# Fitting a nanobody to the toxin RelE

How does a binder cover a mostly helical surface where hydrophobic side chains lie among charges of both signs? It must fit the former while repaying the latter for any water it displaces. That is the problem posed by this site on the addiction module toxin RelE from Bacteroidales.

Target: MNLEFVPSDYFATELKKLAKRYRGLADDYEVFLDSLKENPLQGTEIAPNIRKIRMPITAKGRGKSGGARVITYNAIVAEQEGKIYLLLIYDKADASNVKMNVVKQIVKDLGL

Starting nanobody: EVKLVESGGGLVQPGGSLRLSCAASGFTSGGAIPAWYRQTPGKQRDLVADIFTESLIRYGDSVKGRFTISRDNTKNTVYLQMNSLKPEDTAVYYCTAVGYPDDDSDETVESWGQGTQVTVSS

The predicted pose of the binder on its target:
Amino acid sequence: MNLEFVPSDYFATELKKLAKRYRGLADDYEVFLDSLKENPLQGTEIAPNIRKIRMPITAKGRGKSGGARVITYNAIVAEQEGKIYLLLIYDKADASNVKMNVVKQIVKDLGL
Amino acid sequence: EVKLVESGGGLVQPGGSLRLSCAASGFTSGGAIPAWYRQTPGKQRDLVADIFTESLIRYGDSVKGRFTISRDNTKNTVYLQMNSLKPEDTAVYYCTAVGYPDDDSDETVESWGQGTQVTVSS
Repeated sequence: MNLEFVPSDYFATELKKLAKRYRGLADDYEVFLDSLKENPLQGTEIAPNIRKIRMPITAKGRGKSGGARVITYNAIVAEQEGKIYLLLIYDKADASNVKMNVVKQIVKDLGL
Repeated sequence: EVKLVESGGGLVQPGGSLRLSCAASGFTSGGAIPAWYRQTPGKQRDLVADIFTESLIRYGDSVKGRFTISRDNTKNTVYLQMNSLKPEDTAVYYCTAVGYPDDDSDETVESWGQGTQVTVSS
């Protein structure tokens, strides 16, 4: 299956901010994309063709205190005509629910 | 100490091409998130392109389809191929990167190069 990923500017900006905090985020993002290629219908459908999907991020200690822990972020994605639009990413701990008016605005800005 | 050095700017006729290079040092290998910005006098810096991974590249609307960002992680170098240049592309182009220094620092550093002038004029 040849899936095309289309990150929104909102998603890309937030991911770049997270990369300042989590050293290995680029690798975790690529693992997340691979997971979507394998199962694009994972997660919870929150509106027609819009899904909330867990994105695990490995937080590693720097220097000598080397333990790794997994922090779960949520990604909001939409699927249309063989494309997966990456709409939003947020820390599960910072927001218990995504507001649908924000999601709708992002969809409108992308012309979906 | 982190350092970014741009090269490749110059004077070119409309419709021409230039390739900018940005050599990065002082960051952990593969850990920097590079970008190109440009600035004309009296205006704010505008994003030209950034590359988070090969799967997440952004371009400014005015350069999309004409400019291509790429990177060589083995050389810690970022490139900007600029084609079909227009007079409005005239600006100082800055390489920037955010990443961890190759010391024991726990915090990212944002670094900017000194800029390279691109002038598109007949």

All structures and outcomes here are inferred from computed predictions of the interface, not measured. Numbering is sequential along each chain and follows no antibody scheme. Each step is compared with the baseline, the best design so far.

## Step 1: S55E

Q: Binder Ser55, in CDR2, hydrogen-bonds to target Glu30. What does glutamate do here?

A: The variant is a poorer predicted binder and is dropped. It has no reliable placement, plausibly because the two carboxylates repel.

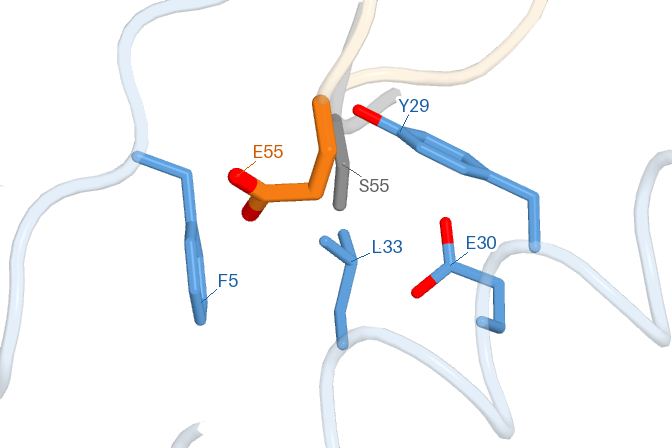
S55E near target Tyr29 and Glu30, with the old side chain gray, the new one orange and target residues blue. The close-ups each come from a single predicted structure, whose polar contacts are dashed; the description keeps to bonds found in a majority of the models.

## Step 2: D50G

Q: Binder Asp50, in CDR2, forms a salt bridge with target Lys16. What if it becomes glycine?

A: We expect a weaker binder, so Asp50 stays. The pose is uncertain, but losing the charge pair is a likely cause.

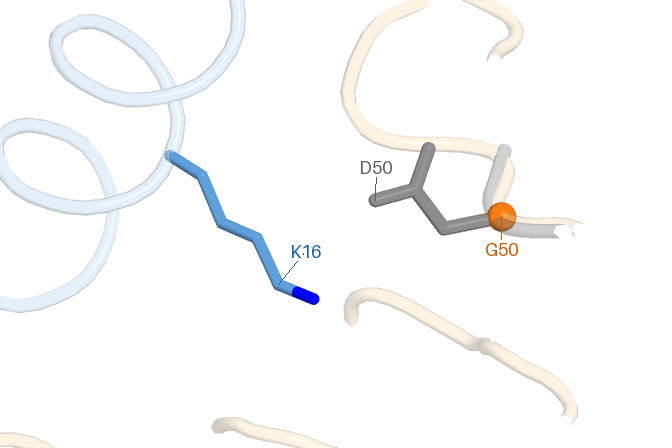
D50G overlaid on the baseline pose, beside target Lys16.

## Step 3: R58E

Q: In CDR2, Arg58 touches target Ala12, hydrogen-bonds to Thr13 and sits near Lys16. What follows from reversing its charge?

A: This gives a better predicted binder and a new baseline. Glu58 forms a salt bridge with target Lys16, though it lies near target Asp9. Relief of repulsion with the lysine probably helps.

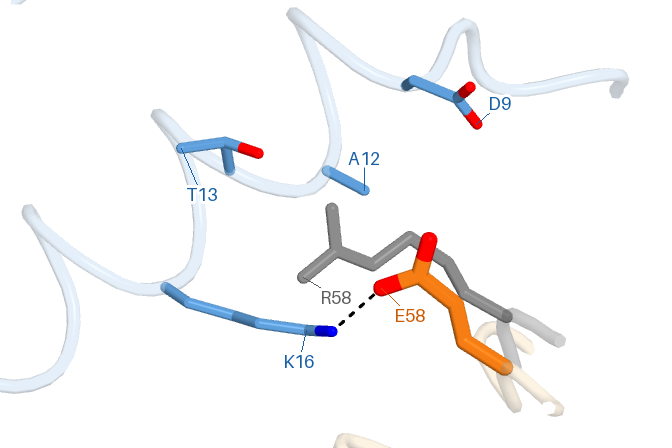
R58E among target Asp9, Ala12, Thr13 and Lys16.

## Step 4: T53Y

Q: CDR2's Thr53 rests against target Ala26 and Glu30, hydrogen-bonding to the latter. How does tyrosine fare?

A: It makes a far poorer predicted binder and is discarded. No dependable pose emerges; the ring may be too large.

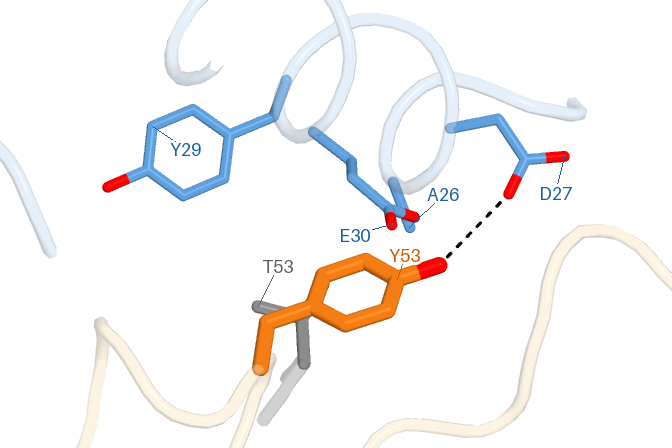
T53Y near target Ala26 and Glu30.

## Step 5: D50K

Q: Suppose binder Asp50, paired with target Lys16, becomes lysine?

A: A much weaker binder is expected, and the baseline stands. The geometry is unresolved, but attraction has presumably become repulsion.

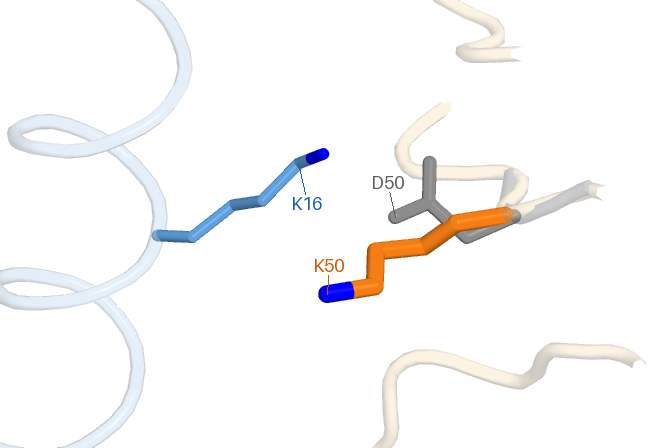
D50K overlaid on the baseline pose, beside target Lys16.

## Step 6: E58Q

Q: Binder Glu58 pairs with target Lys16 and lies near target Asp9. What does neutral glutamine change?

A: Predicted binding is about the same, and Glu58 stays. Gln58 hydrogen-bonds to both residues, and binder Ile33 gains contact with the lysine. This suggests that removing arginine matters more than adding a salt bridge.

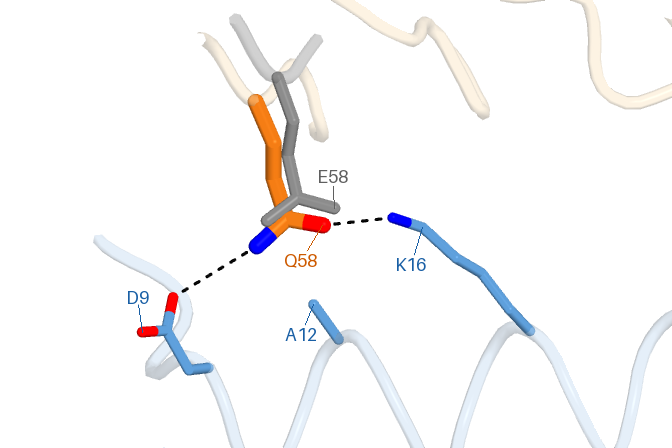
E58Q with target Asp9, Ala12 and Lys16.

## Step 7: S55W

Q: What if tryptophan replaces binder Ser55, a hydrogen-bond partner of target Glu30?

A: The result is a far poorer predicted binder, which is set aside. It cannot be placed with confidence, perhaps because a bulky ring replaces a small hydroxyl-bearing group.

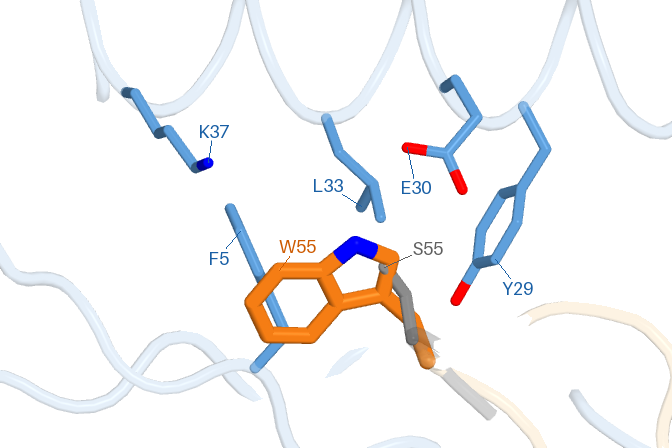
S55W near target Tyr29, Glu30 and Leu33.

## Step 8: P34M

Q: Pro34, in CDR1, has no consistent target contact. What happens with methionine?

A: The variant is expected to be a stronger binder and becomes the baseline. Met34 makes no consistent contact either, so the effect may be indirect. Binder Ile33 gains contact with target Lys16, and binder Ser55 with target Tyr29, while binder Phe52 and Thr53 lose some packing.

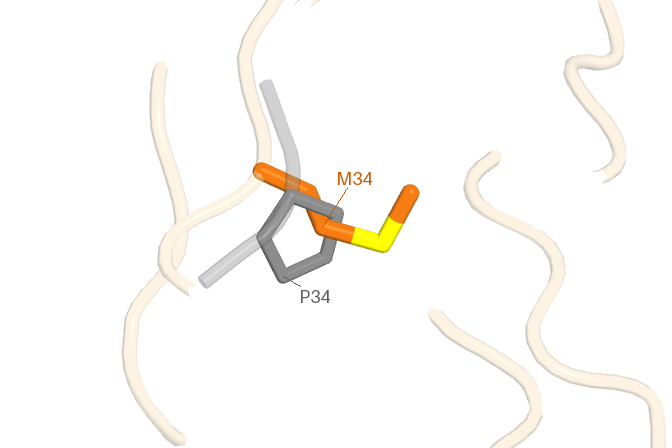
P34M, with no target residue close enough to draw.

## Step 9: S55T/S105N/T108D

Q: Binder Ser55 engages target Tyr29 and Glu30. In CDR3, Ser105 makes a backbone hydrogen bond to target Arg23, and Thr108 touches target Lys20. What do threonine, asparagine and aspartate do in their places?

A: Together they give a much poorer predicted binder, and none is kept. Without a trustworthy pose or separate tests, the cause stays open.

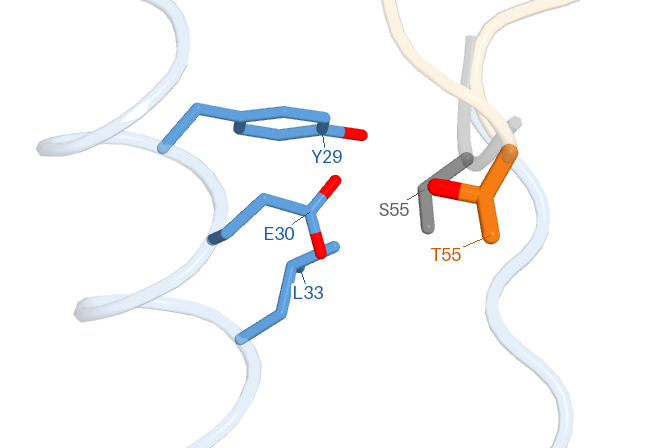
S55T overlaid on the baseline pose, near target Tyr29, Glu30 and Leu33.

## Step 10: E54K

Q: Glu54, in CDR2, has no regular partner on the target. How does lysine compare?

A: Predicted binding is essentially unchanged, as is the baseline. Lys54 forms a salt bridge with target Glu30, and binder Thr53 regains packing there. The cost of desolvating the charges may cancel their attraction.

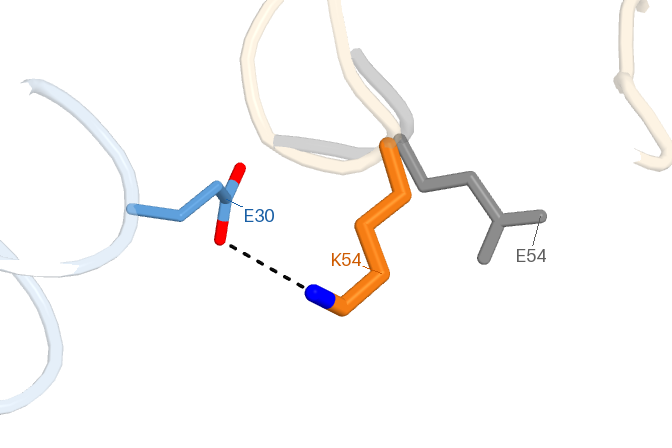
E54K beside target Glu30.

## Step 11: S29F/E54K/D104G

Q: Binder Ser29 (CDR1) and Glu54 lack steady contacts, while Asp104 (CDR3) grazes target Arg23. What if they become phenylalanine, lysine and glycine?

A: This is a better predicted binder, and all three mutations enter the baseline. Lys54 pairs with target Glu30, while Phe29 and Gly104 make no lasting contact. Target Arg23 gains a salt bridge with binder Asp106 and loses a backbone hydrogen bond with binder Asp102. Since E54K alone changes little, at least one other mutation probably contributes.

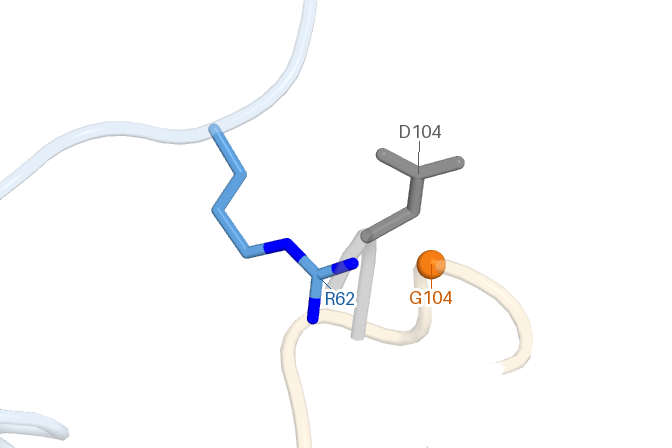
D104G near target Arg62.

## Step 12: T53G/S55T/V98I

Q: Binder Thr53 and Ser55 both hydrogen-bond to target Glu30, and CDR3's Val98 touches target Lys20. How do glycine, threonine and isoleucine fare?

A: The variant is expected to be a weaker binder and is dropped. Ile98 keeps its contact, but Gly53 disengages, Thr55 only brushes target Tyr29 and Leu33, and binder Leu56 leaves target Phe11. The lost hydrogen bonds may matter, though no mutation is isolated.

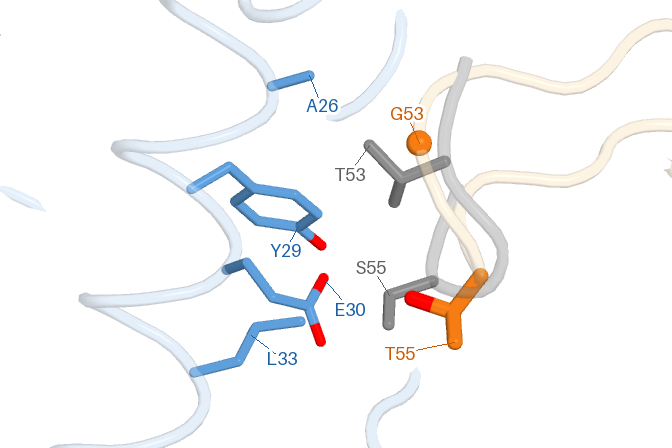
T53G/S55T near target Ala26, Tyr29, Glu30 and Leu33.

## Step 13: T53G/S105D/T108A

Q: Binder Thr53 meets target Ala26 and Glu30, while binder Ser105 and Thr108 meet target Arg23 and Lys20, respectively. What about glycine, aspartate and alanine?

A: A poorer predicted binder results, so the baseline holds. Ala108 preserves its packing, but Gly53 and Asp105 only skim their partners. The binder also loses the Lys54 salt bridge and Ser55's hold on target Tyr29. A loosened CDR2 is one possible reason, but the mutations cannot be separated.

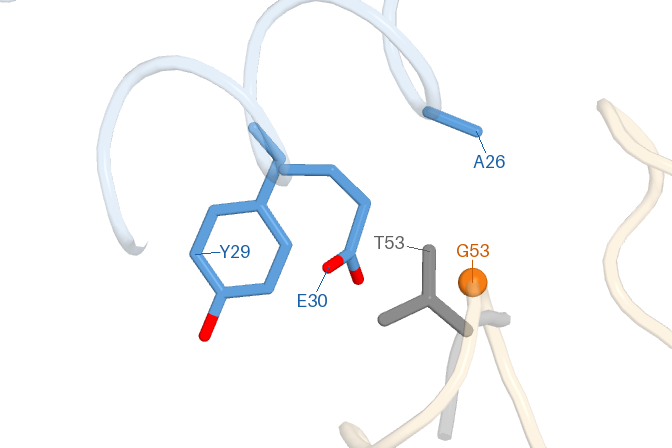
T53G near target Ala26, Tyr29 and Glu30.

## Step 14: T53S

Q: Binder Thr53 lies against target Ala26 and Glu30. What happens with serine, which has the hydroxyl but no methyl?

A: We expect a weaker binder and keep threonine. Ser53 still hydrogen-bonds to target Glu30, but its packing disappears, as do the bonds from binder Lys54 and Ser55 to that glutamate. The methyl probably helps seat the loop.

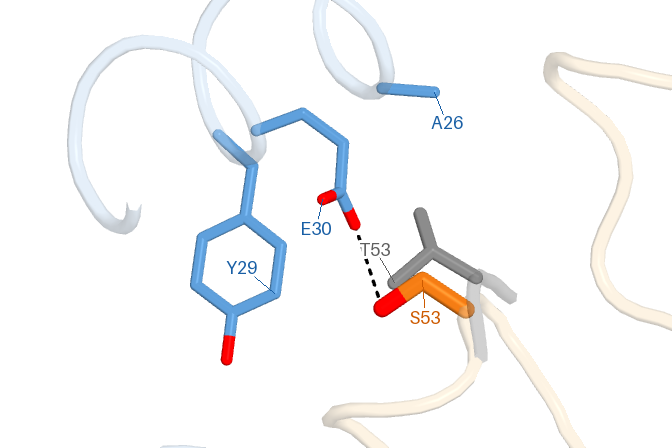
T53S near target Ala26, Tyr29 and Glu30.

## Step 15: L56K

Q: CDR2's Leu56 nestles among target Pro7, Phe11, Ala12, Leu15, Lys16 and Tyr29. What does lysine do there?

A: It gives a far poorer predicted binder and is rejected. No clear pose remains, likely because burying a charge in this largely hydrophobic patch is costly.

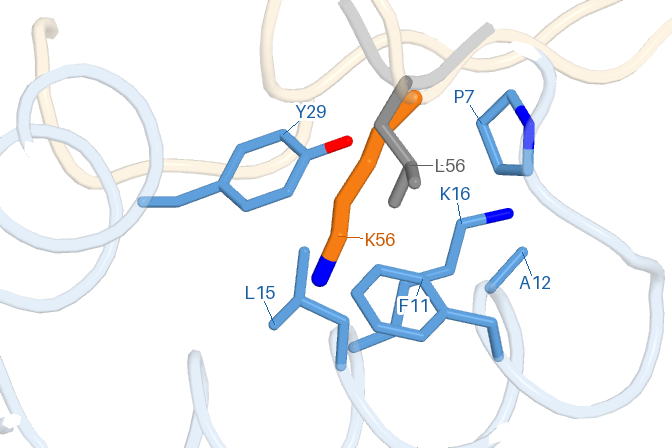
L56K overlaid on the baseline pose, among target Phe11, Leu15 and Tyr29.

## Step 16: F52Y/S55V/G104Q

Q: CDR2's Phe52 covers target Leu15, Ala19, Leu25 and Ala26. Binder Ser55 engages target Tyr29 and Glu30, and binder Gly104 has no steady partner. How do tyrosine, valine and glutamine compare?

A: A much weaker binder is expected, and none is retained. Tyr52 keeps the packing and hydrogen-bonds to target Ala26's backbone, while Val55 and Gln104 make only glancing contacts. Binder positions 53 and 55 both lose their hydrogen bonds to target Glu30, a plausible cause that cannot be pinned on one mutation.

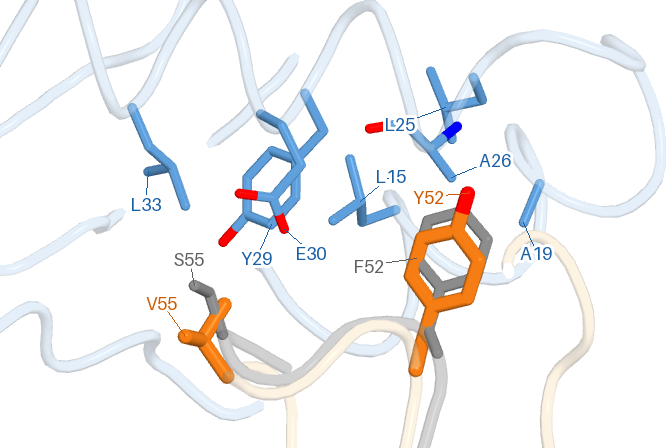
F52Y/S55V near target Leu15, Ala26, Tyr29 and Glu30.

## What this target wants

The best design carries S29F/P34M/E54K/R58E/D104G. It is a far better predicted binder than the start, with an interface modelled at moderate confidence.

Final nanobody: EVKLVESGGGLVQPGGSLRLSCAASGFTFGGAIMAWYRQTPGKQRDLVADIFTKSLIEYGDSVKGRFTISRDNTKNTVYLQMNSLKPEDTAVYYCTAVGYPDDGSDETVESWGQGTQVTVSS

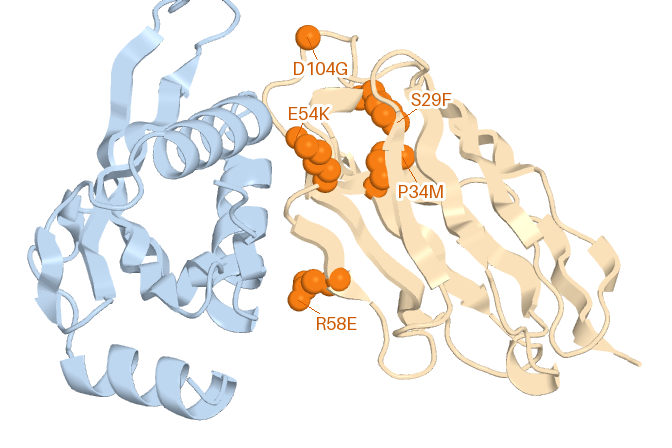
The final complex, with the target pale blue, the binder pale orange and side chains that differ from the start as orange spheres.

The predictions favor an interface centred on CDR2. Phe52 and Leu56 supply hydrophobic side chains for the target's nonpolar patch. Thr53 and Ser55 offer hydroxyls on small side chains to target Glu30, with threonine's methyl apparently helping. Facing target Lys16, the binder does best with acidic Asp50 and either glutamate or glutamine at 58.

In CDR3, Val98, Tyr100, Ser105, Asp106 and Thr108 add packing and polar contacts around target Lys20 and Arg23. Binder Met34 and the combination S29F/E54K/D104G are also favored, for reasons the contacts leave unclear.

The predictions argue against positive charge at binder positions 50, 56 and 58, against shrinking Thr53 or giving it a ring, and against bulk or negative charge at 55. An added salt bridge does not by itself ensure a better predicted binder.